Side-chain recognition between a minibinder and cytidylate kinase

A phenylalanine in a loop, flanked by lysines, distinguished this largely charged site on cytidylate kinase from Leptospiraceae. Its partner was a minibinder of 63 residues. All structures and binding effects described here were predicted by computation, and none was measured.

Target sequence: MSLQSIENVIAIDGPAGSGKSTLARMIAHKLGFHYLDSGAFYRALTFALLEKFKETKEDESKFPFYTEKLADATLLEKDESEFGFSVAAIPVHCELSSTGENLMFLGERDISREIRDPEITKKIRYIAPRRAFREILNRHIREFAKTHRLVMDGRDIGTEVFPKSKFKFFLTASVEVRAKRRYDELVTKGFKADLNHIKEEIVARDESDTTRTVAPLKQASDAILIDTSTLDTETVLNTILSKVSPSGQI

Starting binder: MKYKITEEDIEALEFDDDGDDDLQEYILEFLDYINDRIGAKGKIDLSDFYSFRDLFKYLKENY

This is the structural model for those sequences.
């Protein structure tokens, strides 16, 4: 028996600007699956760890060092003895609202709004790249998957989070298409924007994502590649739905 | 000053695709605060910048 719910998870990986989040939500809605935003889990853990840090009454400038030492201790299973709590025991979980939104909880507290505070955005980079914290959140996500049917988007869902999932897709779009999408967004907001500069940033980001040692952006060997550069959303959606349910069964 | 930009803020924008909507809103509030202080003469406009990161770096260096 698999320790992972491989039939309950649809993994949608791809680079920034590939449209994966929108598509994942549509697939979840169409199939009656739960869309799970893994980014929200990282924000929730960041919130919880920032609360723990504030209990120390240390200056905020010490938070990066605190998280580094906590991550090291957690890998060694010394976090409880050294810090007075287990990171793995932090009760982060997700629930689905009546409208299909991810609501993030810390125990009984709804923290869905608090995790959107700019302070969390500023601090998440000390949490999300840490192997210890990623492994803990992946275990929580896998446990959630045992009782929920999930669609998840990300960079490592099919390689690290659910490597045994039967339904893996890798969405791409050309650098040109992704750059144009970003350019249009910036111009709409009132910036002058520079298409060539945006292309350079996208290339640099793709290189960084693919070469990082923890959870690199990589197409799983069993993932179906879908280039979305010239396909409309409905076509991509129907393609994925046909692969997930070729006989009408999920 | 009511608002303060730090190196941490710049690094957050570099890490996460020009930040999220909430960080972007904070930057725009800071811009409005600065523009109110310096008045119409010399007003800082988004059309002079390529991105939120570009704007934020400018504000950090000058204000």
């Amino acid at each position: 028996m698999s320790l992972q719910s491989i039939e309950n998870v649809i993994a949608i990986d791809g680079p920034a600007g590939s449209g994966k989040s929108t598509l994942a939500r549509m697939i979840a809605h169409k199939l009656g699956f739960h869309y799970l935003d893994s980014g929200a889990f990282y924000r929730a853990l960041t919130f919880a760890l920032l609360e723990k840090f504030k209990e120390t009454k240390e200056d905020e400038s010490k938070f990066p060092f605190y998280t580094e030492k906590l991550a090291d201790a957690t890998l060694l299973e010394k976090d409880e003895s050294e810090f007075g709590f287990s990171v793995a025991a932090i009760p982060v979980h997700c629930e689905l609202s009546s409208t299909g939104e991810n609501l993030m909880f810390l125990g009984e507290r709804d923290i869905s709004r608090e995790i959107r505070d700019p302070e969390i955005t500023k601090k998440i980079r000390y949490i999300a790249p840490r192997r210890a914290f990623r492994e803990i959140l992946n275990r929580h996500i896998r446990e959630f998957a045992k009782t929920h049917r999930l669609v998840m988007d990300g960079r490592d869902i099919g390689t690290e989070v659910f490597p045994k999932s039967k339904f893996k897709f890798f969405l791409t779009a050309s650098v040109e298409v992704r750059a144009k999408r970003r350019y249009d967004e910036l111009v709409t907001k009132g910036f002058k924007a520079d298409l060539n500069h945006i292309k350079e940033e996208i290339v640099a980001r793709d290189e960084s994502d693919t070469t990082r040692t923890v959870a690199p952006l990589k197409q799983a060997s069993d993932a179906i590649l879908i280039d979305t550069s010239t396909l409309d959303t409905e076509t991509v959606l129907n393609t994925i739905l046909s692969k997930v349910s070729p006989s009408g069964q999920i | 000053m009511k608002y303060k930009i730090t190196e941490e803020d710049i690094e957050a924008l570099e890490f996460d695709d020009d930040g999220d909507d909430d960080l972007q809103e904070y930057i725009l509030e800071f811009l409005d605060y600065i523009n109110d202080r310096i008045g119409a003469k010399g007003k800082i406009d988004l059309s002079d910048f390529y991105s939120f990161r570009d704007l934020f770096k400018y504000l950090k260096e000058n204000y």

That phenylalanine, target F191, lay against binder L46, F49 and F52. The binder's first helix met a basic stretch of the target, K122, K123 and R125, while binder D18, D20 and D22 paired with target arginines. Each design was made from the best so far, called the working design, and compared with it.

1. The model suggested that D9->K + Y50->V lowered affinity for the target. Binder D9, in the first helix, had formed a salt bridge with target K122, and loop residue Y50 had rested on target K192, A193 and D194. The variant could not be placed reliably, so charge repulsion and lost packing were only possible explanations.

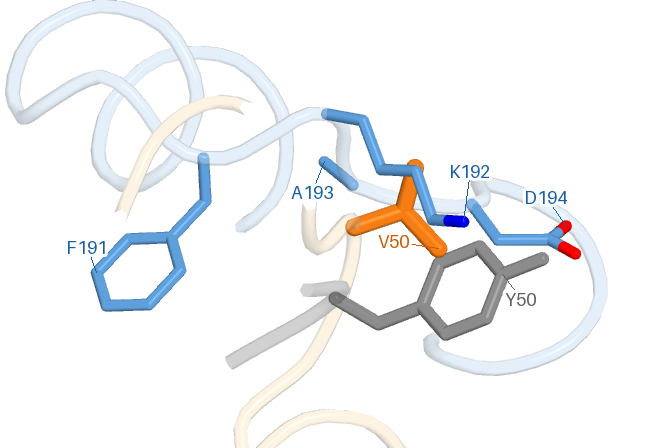
Y50->V overlaid on the earlier pose near target K192, A193 and D194, with the old side chain gray, the new one orange and target residues blue. Dashes in these pictures mark polar contacts in a single prediction; only those that persist from model to model count as bonds in the text.

2. Applied to this binder, D18->L + L46->A was predicted to be very detrimental to binding. Both were loop positions: D18 had paired with target R182, and L46 had covered target G190 and F191. No dependable pose emerged, but leucine cannot form a salt bridge, and alanine offers a ring little surface.

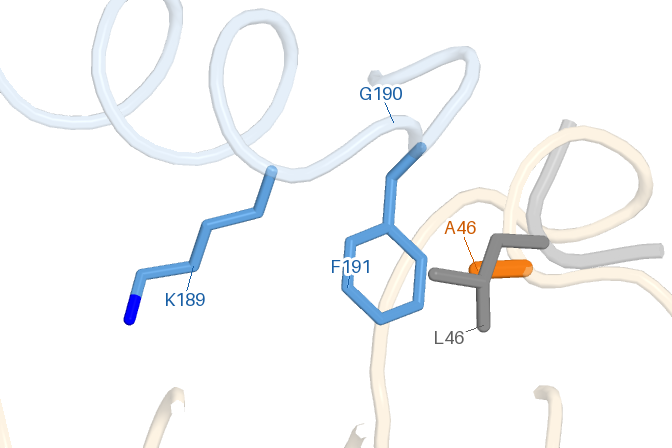
L46->A overlaid on the earlier pose beside target G190 and F191.

3. The expected effect of L46->E + F52->G was a much weaker interaction. Binder L46 and F52, the latter in the third helix, had both touched target F191. The new arrangement was uncertain, although stripping hydrophobic cover from that ring was a plausible cost, and glycine may also have loosened the helix.

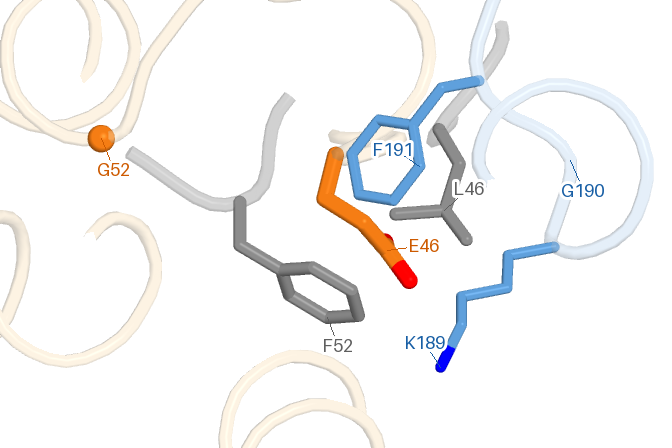
L46->E + F52->G overlaid on the earlier pose beside target K189, G190 and F191.

4. The binder with D9->T + Y50->L was a weaker predicted hit than the working design. Threonine lacked the charge that had paired with target K122, and leucine replaced the ring lying along target K192 to D194. Without a trustworthy pose or separate variants, the loss could not be assigned to either.

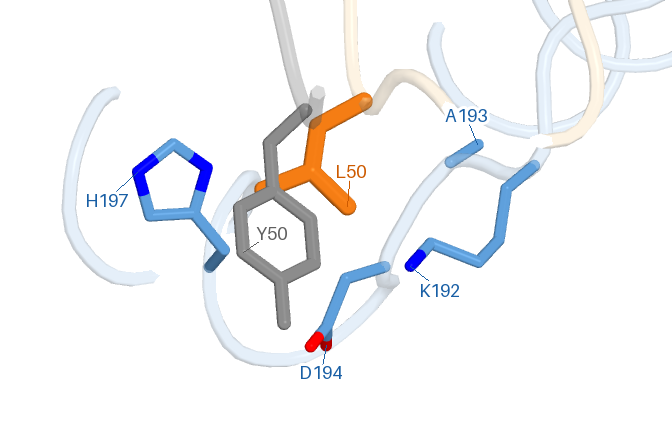
Y50->L with target K192, A193, D194 and H197.

5. In the D9->E + Y50->L variant, the modelled bond with the target was weaker than in the working design. Glutamate kept a charge suited to target K122 but was longer than aspartate. Its reach may have mattered, or the loss of the tyrosine ring, and the pose was too uncertain to tell.

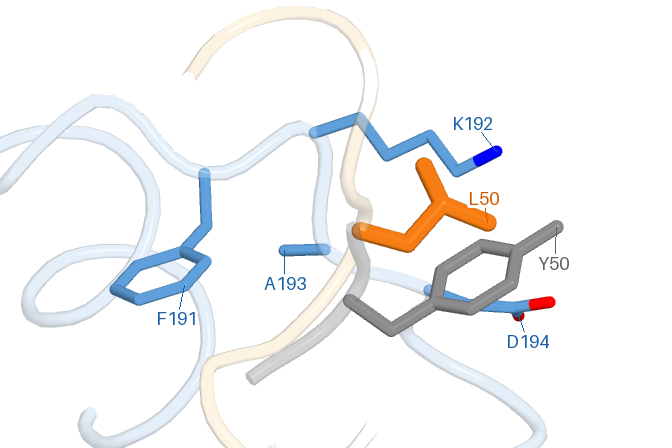
Y50->L overlaid on the earlier pose along target F191 to D194.

6. The model suggested that F52->Y left affinity about where it was. The new ring still met target F191 but no longer K189. As the binder shifted, its D20 lost target R43 and T121, while its E25 paired with target R116 and its Y26 reached R43. These exchanges may have balanced, and the starting binder remained the working design.

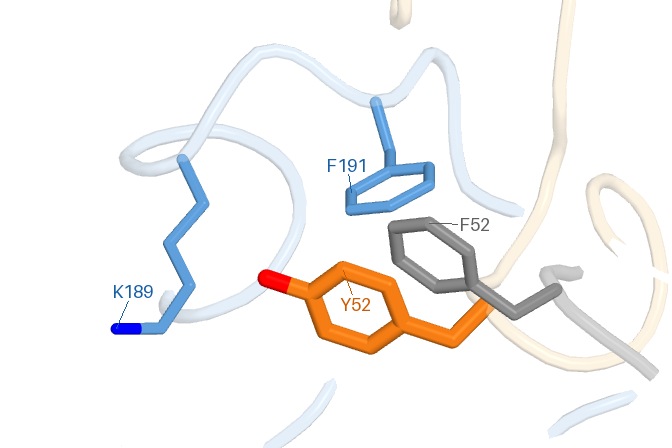
F52->Y beside target K189 and F191.

7. Applied to this binder, D16->L was predicted to be highly beneficial for binding. D16, in the first helix, had made no steady target contact, and leucine only grazed target T121. The pose shifted: the backbone of binder D17 bonded to target R205 and binder D20 paired with target K20, while binder E8 lost its hydrogen bonds to target R125 and Y126. Leucine's own contact hardly explained the gain; removing a charge from a crowded acidic run perhaps let the adjoining loop settle. This became the working design.

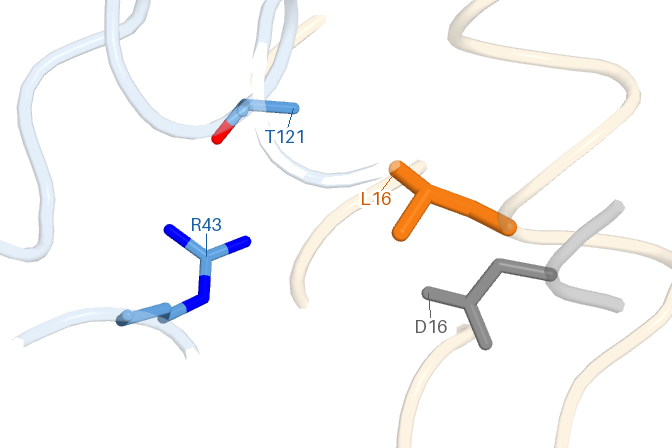
D16->L near target R43 and T121.

8. The computed effect of D18->Y was to weaken the interaction. In the working design, binder D18 now formed a salt bridge with target R212, whereas tyrosine made a backbone hydrogen bond to target R205. A neutral ring was probably a poor exchange for a carboxylate among these arginines.

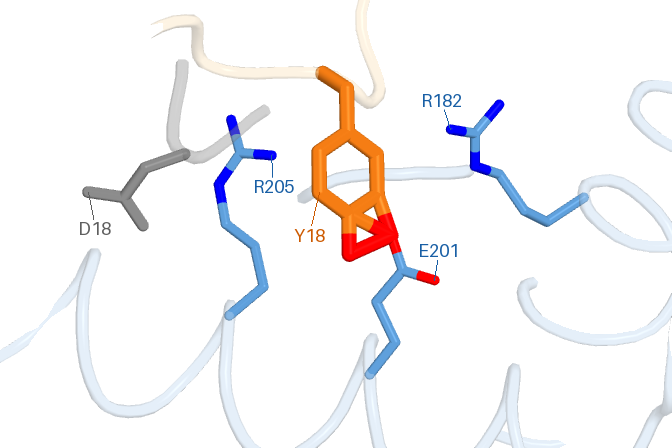
D18->Y near target R182, E201 and R205, with the old binder overlaid on the new pose.

9. The binder with E29->R + D45->P was a far weaker predicted hit than the working design. E29, in the second helix, had paired with target R116, while arginine merely brushed R116 and P118. Binder loop position 45 held no steady target contact in either form. Charge reversal was a likely cost, but proline could also have strained the loop.

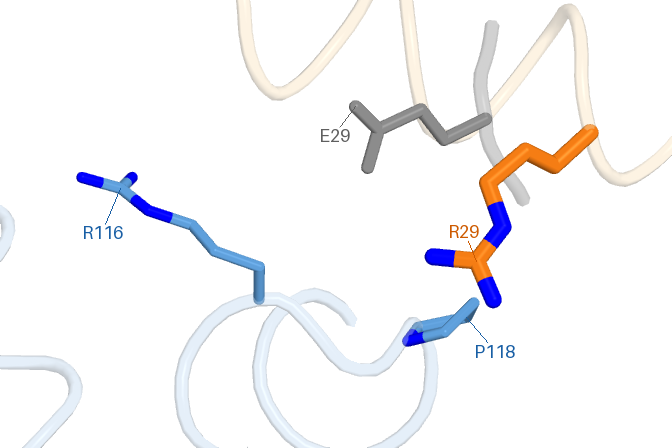
E29->R beside target R116 and P118.

10. In the D17->Y + R53->Y variant, predicted binding was weaker than in the working design. Binder loop position 17 kept its backbone hydrogen bond to target R205, and position 53, in the third helix, still leaned on target E201. The contacts did not explain the decline, though each substitution removed a charge opposite to that of its target neighbour.

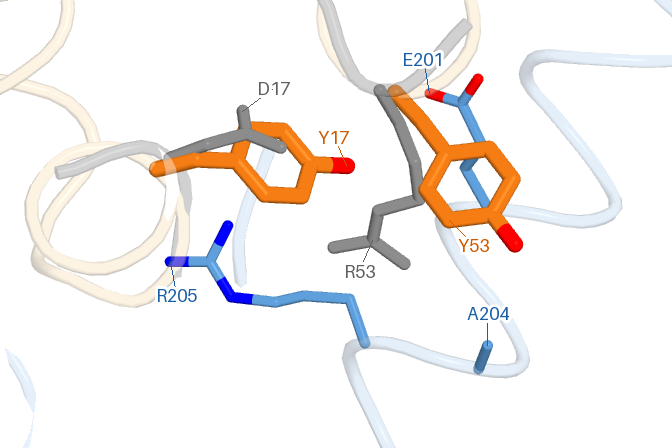
D17->Y + R53->Y with target E201, A204 and R205.

11. The model suggested that D9->L left affinity far lower than before. Binder D9 had retained its salt bridge to target K122, and the leucine variant found no reliable placement. This lone substitution implied that the aspartate mattered, in keeping with the losses when lysine, threonine or glutamate replaced it in paired substitutions.

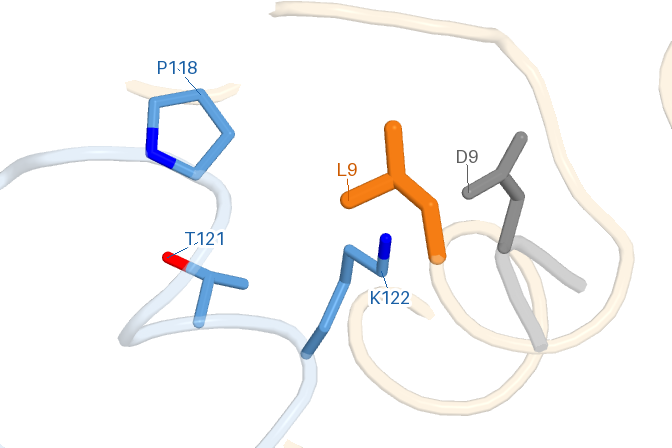
D9->L near target P118, T121 and K122.

12. Applied to the working design, E8->L was predicted to be strongly detrimental to binding. In the first helix, E8 had paired with target K123 despite lying near target E60. Leucine avoided that like charge and nestled against target K122, R125 and Y126, but the added packing apparently could not replace the salt bridge.

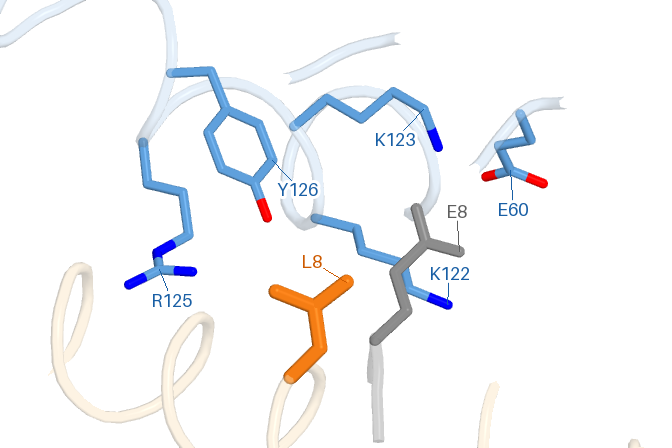
E8->L among target E60, K122, K123, R125 and Y126.

13. The expected consequence of F15->L + E25->D was a greatly weakened interaction. Binder F15, in the first helix, had spanned target I124, R125 and P129, whereas leucine reached only R125. In the second helix, aspartate scarcely reached target R116, with which E25 had formed a salt bridge. Either shortening could have been responsible.

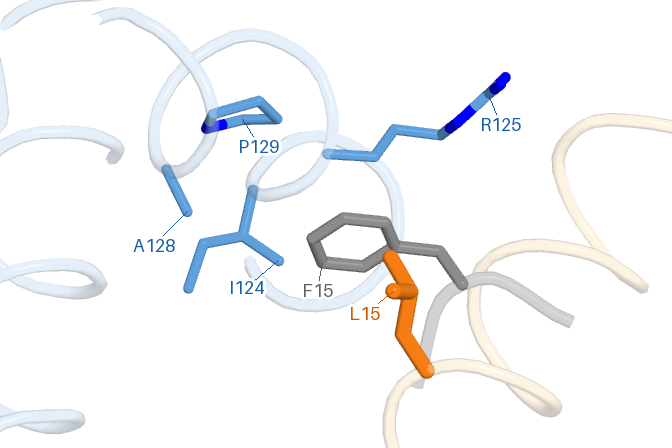
F15->L against target I124, R125, A128 and P129.

14. The binder with D17->Q was modelled as a weaker hit than the working design. The backbone hydrogen bond to target R205 survived, and binder L16 settled against target T121, so the contacts offered no clear cause. As with tyrosine here, losing negative charge near target arginines may have mattered.

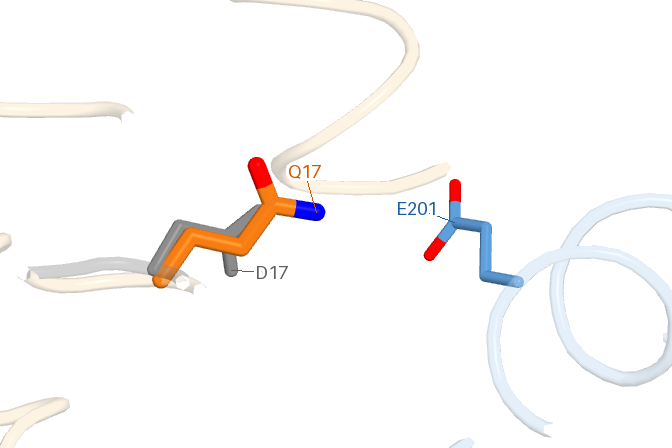
D17->Q with target E201.

15. In the Q24->D + Y50->L variant, the predicted bond with the target was stronger than in the working design. Q24, in the second helix, had only skimmed target R182, E185 and K189; aspartate formed salt bridges with R182 and K189 despite the nearby E185. Binder D17 and D21 also gained bridges, to target R205 and K189 respectively. L50 touched the same target residues as tyrosine had: K192, A193, D194 and H197. The aspartate thus seemed the likelier contributor, though neither substitution was tested alone. Both were carried forward.

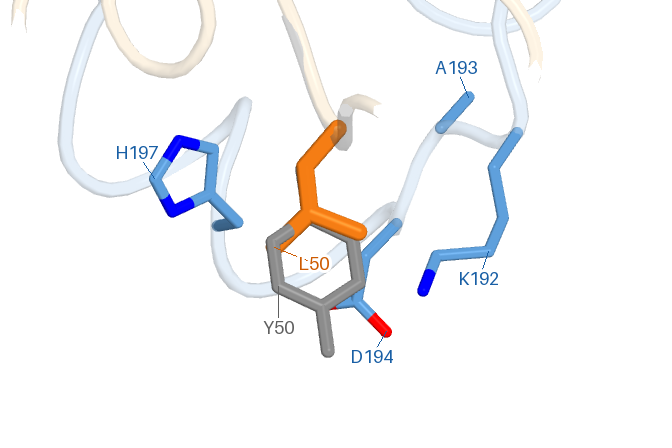
Y50->L along target K192, A193, D194 and H197.

16. The model suggested that S51->Y lowered affinity sharply. This loop serine had hydrogen-bonded to target H197 and E201, while tyrosine found no steady partner. The pose shifted, separating binder D18 from target R155 and binder G19 from target R182. The ring was probably too large to put its hydroxyl where serine's had been.

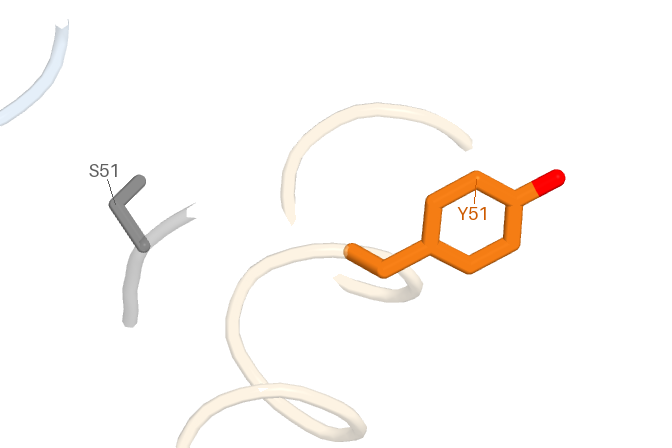
S51->Y with the old binder overlaid on the new pose and no target residue close enough to be drawn.

Design 15 was the best overall. It carried D16->L + Q24->D + Y50->L, had a confidently modelled interface, and was predicted to bind far better than the starting binder.

Final binder: MKYKITEEDIEALEFLDDGDDDLDEYILEFLDYINDRIGAKGKIDLSDFLSFRDLFKYLKENY

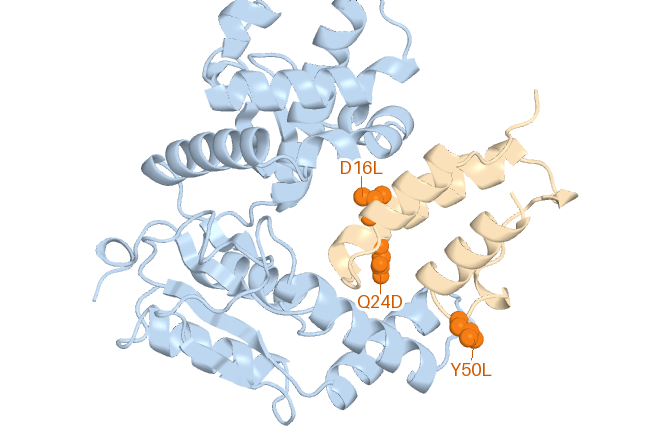
The final complex, with the target pale blue, the binder pale orange and side chains that differ from the start as orange spheres.

The predictions favored a binder that met this target's lysines and arginines with well-placed acids. Single substitutions supported binder E8 and D9, facing target K123 and K122, and binder D17 and D18, which finally faced target R205 and R155. Paired substitutions gave less direct support to binder D24 at target R182 and K189, and to binder E25 and E29 at target R116. At binder position 16, where an acid had no partner, leucine was much preferred.

The favored designs also kept large hydrophobic side chains, with binder F15 on the target's I124 to P129 stretch and binder L46, F49 and F52 around target F191. Tyrosine was tolerated at position 52, whereas position 51 was better served by a small, hydrogen-bonding serine. The predictions argued against neutralizing or reversing paired acids, trimming the hydrophobic contacts, or putting a bulky ring in place of that serine.